The site on this target, a restriction endonuclease type IV Mrr domain-containing protein from Thermofilum, posed a mixed chemical problem. A helix bearing acidic and small polar side chains lay beside strands whose hydrophobic residues adjoined a lysine, so a binder had to accommodate both signs of charge while covering nonpolar surface. All structures and binding effects described here were computed, not measured.

Target sequence, possibly a single domain: MKKLQDFASEEEAYKYVSHVLSEKGYKVKRIMSGKGKQSPDADIELEKNNEKIAIEVKYFKDAPKFYLGLDEALALLLHGYDKVYLLHVLDTALSDKCENHVSKALAIINLTPIGYMFMIGRGDPKILREALRNPLKMDPHLHESHSQSIH

Starting nanobody sequence: EVQLQASGGGFVQPGGSLRLSCAASGYLGSIIAVGWFRQAPGKEREFVSAIRLIGDDKTYYADSVKGRFTISRDNSKNTVYLQMNSLRAEDTATYYCAPLNIVSGGRYSVKHDYWGQGTQVTVSS

Backbone model:
């Protein structure tokens, strides 16, 4: 039986979002294959104003989980991005859950440098919290010199 | 930072209609929700109506205005409207619009303490 969903998969959702962001003039770079890689790449990589930006995407069709993907977004802080966002996409069928979901997500995300984006269905992604500058991004040469005692 | 300015107030007889406008100084899509509030002399400011601008444009109304007032938006004009029908003397107040955030418990709260000048609505025979 064919399901009536806004997206067939999470991959289709972030492909759609990549298209929308590209139309808005972002330079979108996407590594679509996560299989066989030693660390996760962002679902969407883009560049704006010489800043390298990562977006982790989670699509919800049934039971939205306000915390989902935050662990993956936090891990991306170790991959040389200037800013990292978590994008939650609710299926249109879940639109009545928007406020409760967003309020809980923001409560935990505001404790981190991660930015928060939100979208319902095939809408326009909206930034609800701007990402802070990545506090873990370090010059590799300065990190090696400055932190030799950590070895 | 986006500023909101209310306008369109005036003098109207009971049973009459008026449309208020809330114009944004910048991109309206950067605002999560817009709320209308009113304050009569000697009374506290009270909630009138709100529209969320994230997702499906869900609308909210105080019980005292349900069925008489309609909130809407026009993205091409960067504006939120409050259509007020079947006006009564008790609707006389200064009306303000303000940006809202989603806060704890999934409720909405005014994003800033700044209210601006508002627009006067007077319902009198």
């Amino acid at each position: 039986m064919k399901k009536l969903q806004d997206f067939a998969s999470e991959e289709e959702a972030y492909k759609y979002v990549s298209h929308v962001l590209s139309e808005k003039g972002y330079k979108v770079k996407r590594i679509m294959s996560g299989k066989g890689k030693q660390s996760p790449d962002a679902d969407i990589e883009l560049e704006k104003n010489n800043e390298k930006i990562a977006i982790e995407v989670k699509y919800f069709k049934d039971a939205p989980k306000f915390y989902l993907g935050l662990d993956e977004a936090l891990a991306l802080l170790l991959h040389g991005y200037d800013k990292v966002y978590l994008l939650h996409v609710l299926d249109t069928a879940l639109s009545d859950k928007c406020e409760n979901h967003v309020s809980k997500a923001l409560a935990i995300i505001n404790l981190t440098p991660i930015g928060y984006m939100f979208m319902i269905g095939r809408g326009d992604p909206k930034i609800l919290r701007e990402a802070l500058r990545n506090p873990l991004k370090m010059d590799p040469h300065l990190h090696e010199s400055h932190s030799q005692s950590i070895h | 930072e986006v500023q909101l300015q209310a306008s369109g107030g005036g003098f109207v007889q009971p049973g009459g209609s008026l449309r208020l406008s809330c114009a944004a100084s910048g991109y309206l899509g950067s605002i999560i929700a817009v709320g209308w509030f009113r304050q009569a002399p000697g009374k506290e400011r009270e909630f009138v109506s709100a529209i969320r601008l994230i997702g499906d444009d869900k609308t909210y109304y105080a019980d005292s205005v349900k069925g008489r007032f309609t909130i809407s938006r026009d993205n091409s004009k960067n504006t939120v409207y409050l259509q007020m029908n079947s006006l009564r003397a008790e609707d006389t107040a200064t009306y303000y619009c303000a940006p809202l955030n989603i806060v704890s418990g999934g409720r909405y709260s005014v994003k800033h303490d700044y209210w601006g000048q508002g627009t006067q609505v007077t319902v009198s025979s």

Residues were numbered sequentially along each chain, without an antibody numbering scheme. In the starting model, the binder's CDR1 and CDR2 loops met the target strands at Phe118, Lys126 and Leu128. Binder Arg52, Tyr60 and CDR3 faced the helix around target Glu99. Each variant was made from, and compared with, the best design so far, termed the incumbent.

## Variant 1

With p.Gly106Leu, predicted affinity fell sharply. In CDR3, the backbone of Gly106 had hydrogen-bonded to target Ser103, whereas the leucine variant could not be placed reliably on the target. Glycine permits close approach and unusual backbone angles, either of which leucine may have prevented.

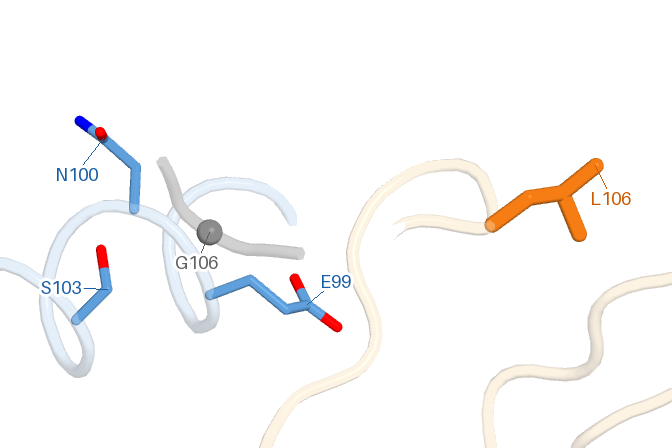
The p.Gly106Leu swap is overlaid on the earlier pose near target Glu99, Asn100 and Ser103, with the old side chain gray, the new one orange and target residues blue. These views use one predicted model apiece and draw its polar contacts as dashes; the description keeps to bonds found in a majority of the models.

## Variant 2

When p.Val103Ile was introduced, the computed verdict was essentially no change. Both side chains at this CDR3 position only grazed target Ser103, suggesting little use for extra bulk. Binder Ile32 and Ile54 gained packing on target Lys126 and Ile120, respectively, but the incumbent stayed.

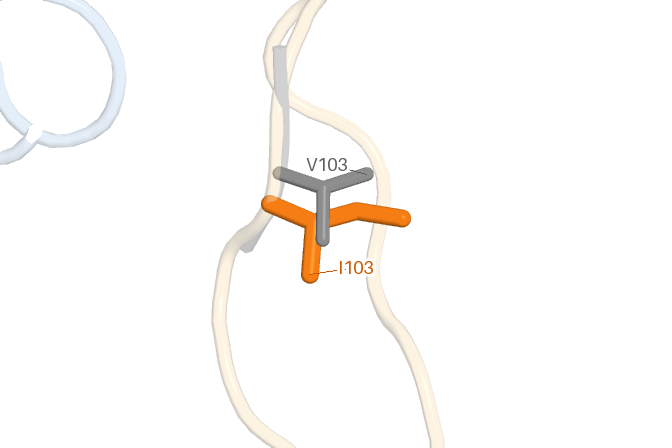
The p.Val103Ile swap is shown, with no target residue near enough to draw.

## Variant 3

The effect of p.Gly106Phe on modelled engagement was a large reduction. The arrangement that had hydrogen-bonded Gly106 to target Ser103 gave way to an uncertain binding mode. An aromatic ring fared as leucine had, consistent with little room beside the helix.

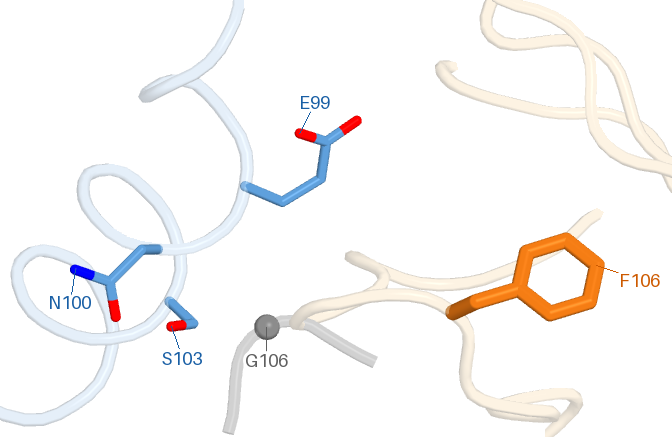
The p.Gly106Phe swap is overlaid on the earlier pose near target Glu99, Asn100 and Ser103.

## Variant 4

Variant p.Ile32Ser behaved in prediction as a severely compromised binder. Ile32 in CDR1 had packed against target Leu128, and with serine no dependable complex emerged. The small polar side chain presumably could not replace that hydrophobic contact, although it may also have supported the loop less well.

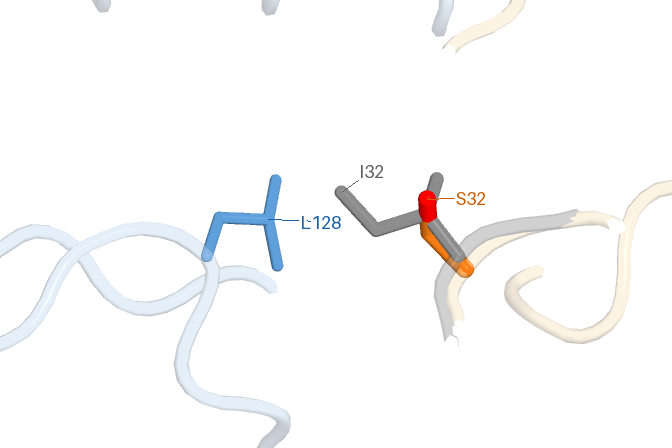
The p.Ile32Ser swap is overlaid on the earlier pose beside target Leu128.

## Variant 5

Adding p.Gly29Arg + p.Gly105Met made predicted binding much weaker. Gly29 in CDR1 had formed a backbone hydrogen bond to target Lys126, while Gly105 in CDR3 had skimmed target Ser103. The variant lacked a credible pose. Repulsion between arginine and the lysine was plausible, but neither swap was tested alone.

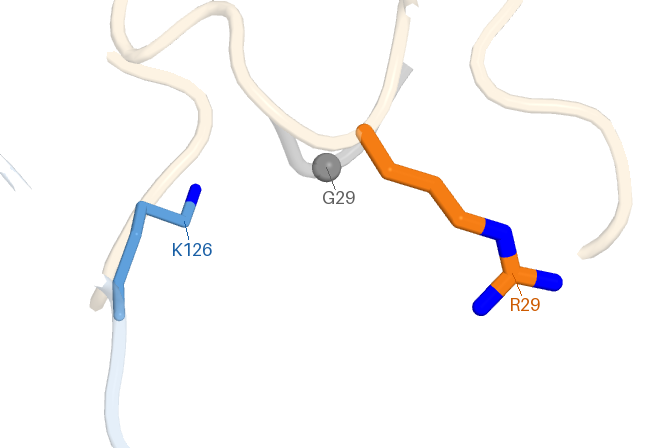
The p.Gly29Arg swap is overlaid on the earlier pose beside target Lys126.

## Variant 6

With p.Ile31Val + p.Ile54Leu, predicted affinity increased. In CDR1, Ile31 had scarcely reached target Lys126, whereas Val31 hydrogen-bonded to it through the backbone. In CDR2, Leu54 kept isoleucine's packing on target Phe118, extended it to Ile120 and Lys126, and formed a main-chain hydrogen bond with Ile120. Binder Ile32 also gained packing on target Lys126, as did binder Asp56 on target Ile120.

The altered hydrophobic shapes probably seated both loops more closely on the strands, though their contributions could not be separated. Both swaps entered the incumbent.

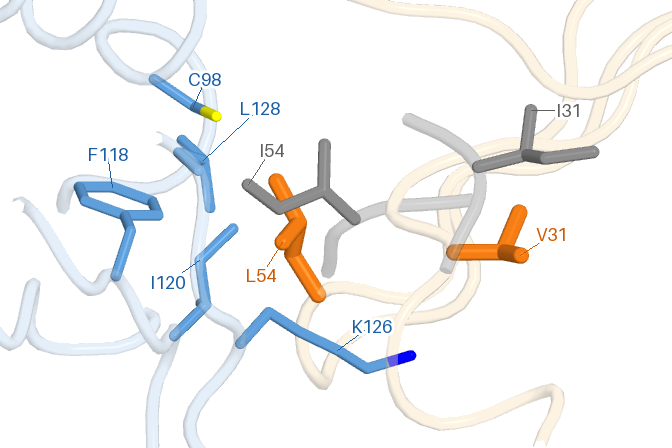
The p.Ile31Val + p.Ile54Leu swaps are shown with target Cys98, Phe118, Ile120, Lys126 and Leu128.

## Variant 7

When p.Ile102Gly + p.Gly106Ala was introduced, the computed verdict was severe impairment. Ile102 in CDR3 had covered target Glu99, Val102 and Ser103, next to the hydrogen bond made by binder Gly106. The variant had no well-defined placement. Lost helix packing, crowding by the added methyl group, or both could have been responsible.

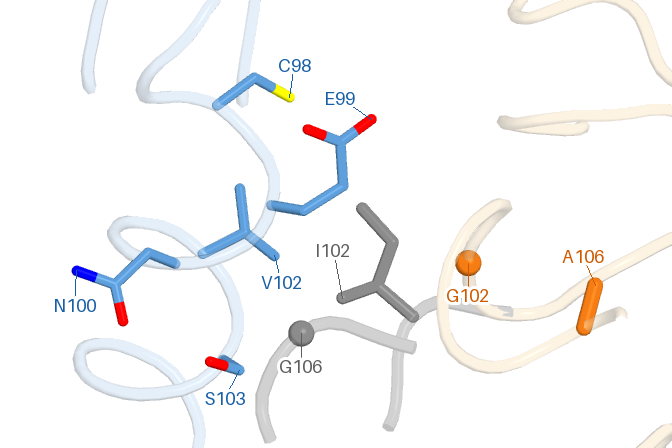
The p.Ile102Gly + p.Gly106Ala swaps are overlaid on the earlier pose near target Cys98, Glu99, Asn100, Val102 and Ser103.

## Variant 8

After p.Gly29Glu, modelled engagement was comparable to the incumbent's. Glu29 preserved the backbone hydrogen bond to target Lys126 and packed against target Lys24, while binder Lys77 gained a salt bridge with target Asp124. The position evidently had room for a side chain, but the added contacts brought no clear advantage and the swap was not retained.

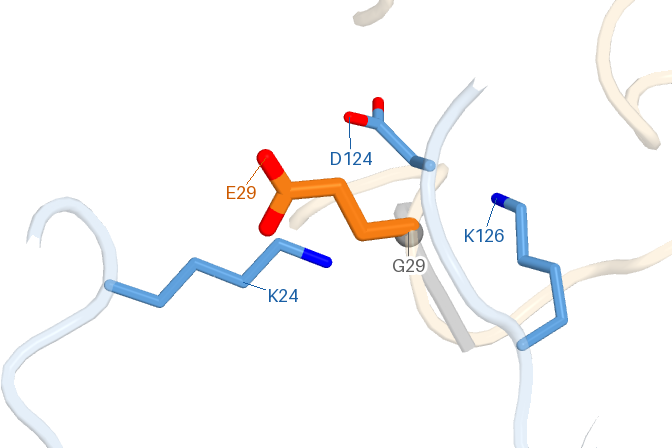
The p.Gly29Glu swap is shown with target Lys24, Asp124 and Lys126.

## Variant 9

Variant p.Leu53Asp behaved in prediction as an improved binder. Leu53 in CDR2 had engaged target Lys126 only through its backbone, whereas Asp53 formed a salt bridge with it. Binder Gly29 meanwhile exchanged its bond to that lysine for a main-chain hydrogen bond with target Ile127. Charge pairing was the likely benefit, and the variant became the incumbent.

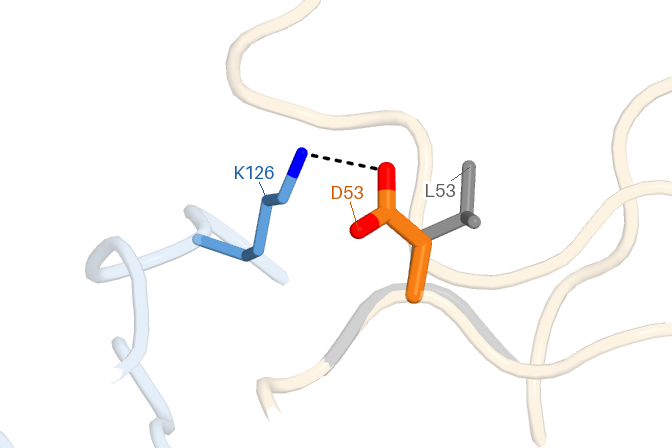
The p.Leu53Asp swap is shown with target Lys126.

## Variant 10

Adding p.Asp56Met made predicted binding far weaker. Asp56 in CDR2 had lightly touched target Ser95 and Ile120. Met56 packed on Ile120, and binder residues 29, 53 and 54 gained contacts with target Lys126 or Leu128. However, three hydrogen bonds disappeared, from binder Leu28, Gly29 and Arg52 to target Lys126, Ile127 and Ser95, respectively. The longer side chain may have gained its packing by displacing the loops.

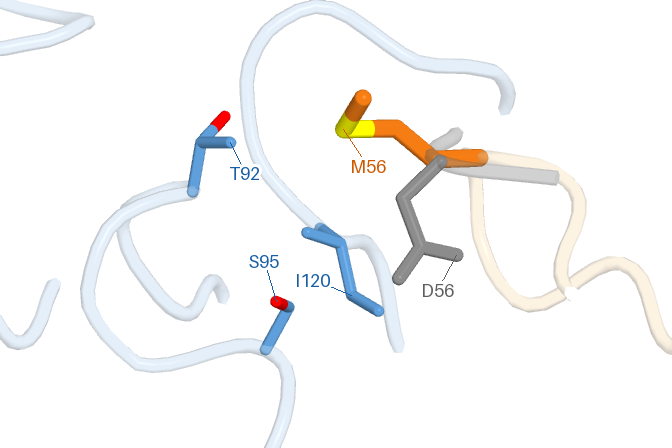
The p.Asp56Met swap is shown with target Thr92, Ser95 and Ile120.

## Variant 11

With p.Gly29Glu, now on the Asp53 background, predicted affinity increased. Glu29 kept glycine's main-chain bond with target Ile127, while binder Tyr27 gained packing and a hydrogen bond at target Glu130. The benefit therefore appeared indirect, perhaps through a steadier CDR1 conformation. Its earlier neutrality suggested dependence on the loop arrangement that accompanied Asp53. The swap was carried forward.

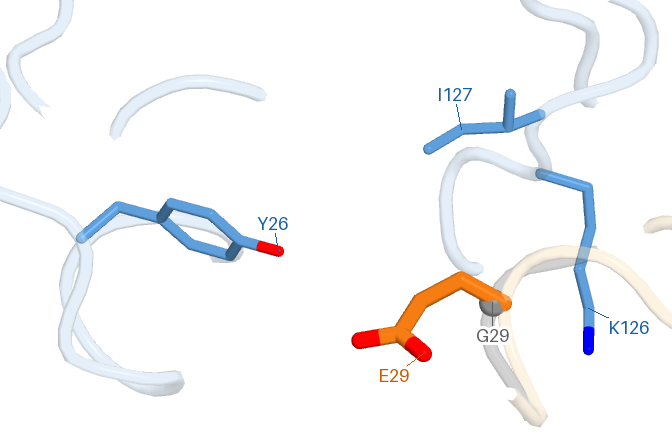
The p.Gly29Glu swap is shown with target Tyr26, Lys126 and Ile127.

## Variant 12

When p.Asp53Asn was introduced, the computed verdict was major impairment. The salt bridge to target Lys126 dwindled to a marginal contact. Binder Leu28 lost its bond to that lysine, binder Tyr27 left target Glu130, and binder Glu29 came near the like-charged target Asp124. Since asparagine resembles aspartate in size, the charge probably held this arrangement together, although the earlier design had docked with neutral leucine.

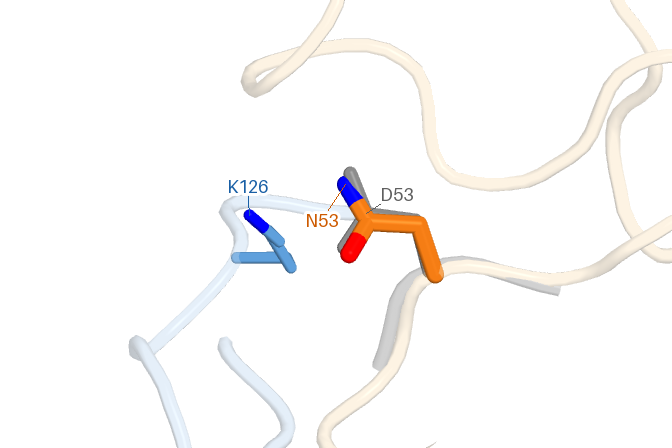
The p.Asp53Asn swap is shown with target Lys126.

## Variant 13

The effect of p.Leu28Ser on modelled engagement was a reduction. Leu28 in CDR1 had hydrogen-bonded through its backbone to target Lys126, which Ser28 only brushed, and binder Tyr27 lost its contacts with target Glu130. Serine offers the same backbone groups, so leucine's side chain probably helped position the loop.

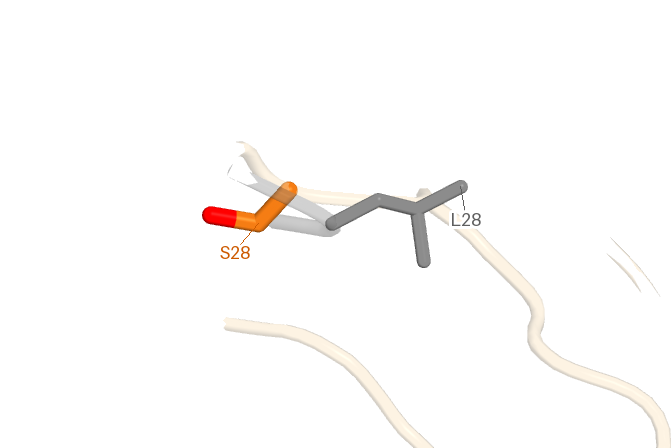
The p.Leu28Ser swap is shown, with no target residue within drawing range.

## Variant 14

Variant p.Gly105Asp behaved in prediction much like the incumbent and was not adopted. Aspartate, like glycine, made only glancing contact with target Ser103. This CDR3 position apparently had room for a small charged side chain but offered it no partner.

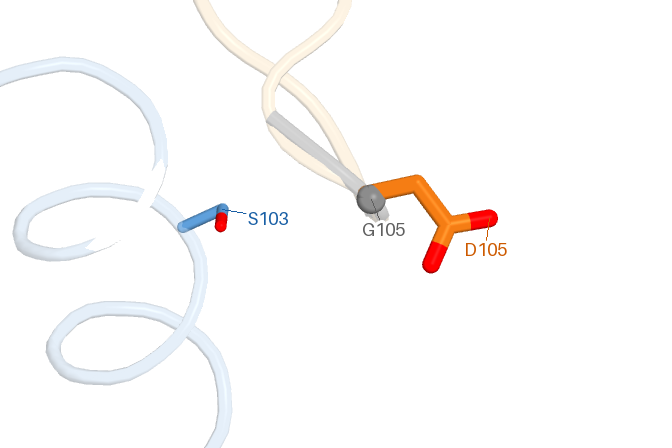
The p.Gly105Asp swap is shown with target Ser103.

## Variant 15

Adding p.Tyr108His made predicted binding weaker. Tyr108 in CDR3 had both packed against and hydrogen-bonded to target Glu99, whereas His108 held no persistent target contact. The shorter side chain probably could not reach as far as the phenolic hydroxyl. New packing of binder Asp56 on target Ser95 and Ile120 did not compensate.

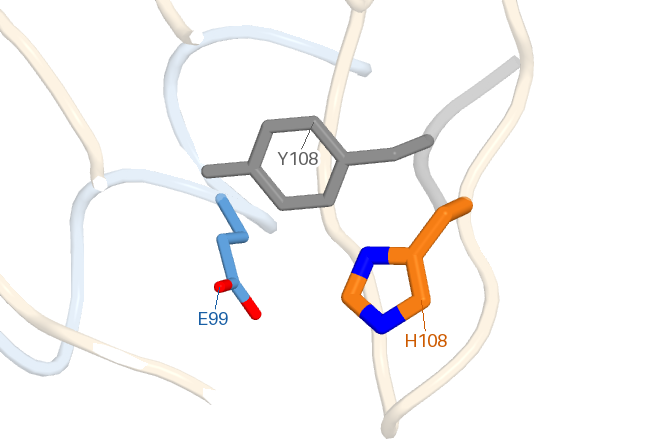
The p.Tyr108His swap is shown with target Glu99.

## Variant 16

With p.Lys58Arg, predicted affinity stayed about level. Lys58 in CDR2 had formed a salt bridge with target Asp96, whereas Arg58 simply packed against it. That particular ion pair seemingly contributed little, and lysine was retained.

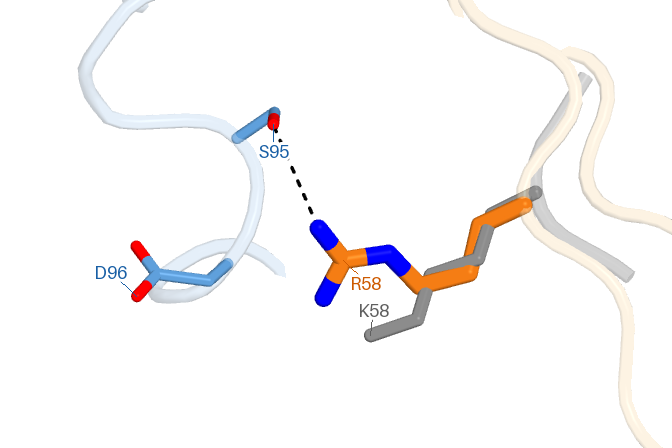
The p.Lys58Arg swap is shown with target Ser95 and Asp96.

## Overall design and site preferences

The best design was variant 11, carrying p.Gly29Glu + p.Ile31Val + p.Leu53Asp + p.Ile54Leu. It was predicted to bind far better than the starting nanobody, with a confidently modelled interface.

Final sequence: EVQLQASGGGFVQPGGSLRLSCAASGYLESVIAVGWFRQAPGKEREFVSAIRDLGDDKTYYADSVKGRFTISRDNSKNTVYLQMNSLRAEDTATYYCAPLNIVSGGRYSVKHDYWGQGTQVTVSS

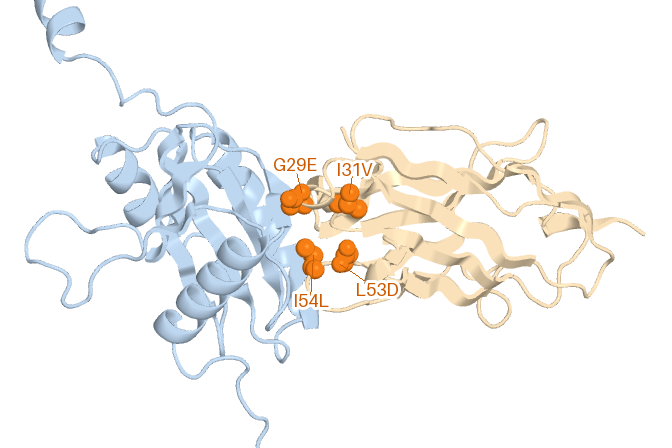
The whole final complex is shown with the target pale blue, the binder pale orange and side chains that differ from the start as orange spheres.

Along the strands, the predictions favored a binder organized around target Lys126, with Asp53 supplying the countercharge and the backbones of Leu28 and Val31 supplying hydrogen bonds. They favored hydrophobic side chains alongside: binder Ile32 on target Leu128, and Leu54, selected together with Val31, on target Phe118 and Ile120. Once Asp53 was present, binder Glu29 was preferred, accompanied by Tyr27 reaching target Glu130.

Along the helix, the favored design surrounded target Glu99 with a salt bridge from binder Arg52 and hydrogen bonds from Tyr60 and Tyr108, while Ile102 packed nearby and Gly106 bonded to target Ser103. Of these, Arg52 and Tyr60 were never varied, and Ile102 was never changed alone.

The predictions disfavored bulk at binder position 106, serine at 28 or 32, methionine at 56, histidine at 108 and neutralization of Asp53. The swaps tested singly at 58, 103 and 105 made little difference, and added packing was not favored when the surrounding hydrogen bonds were lost.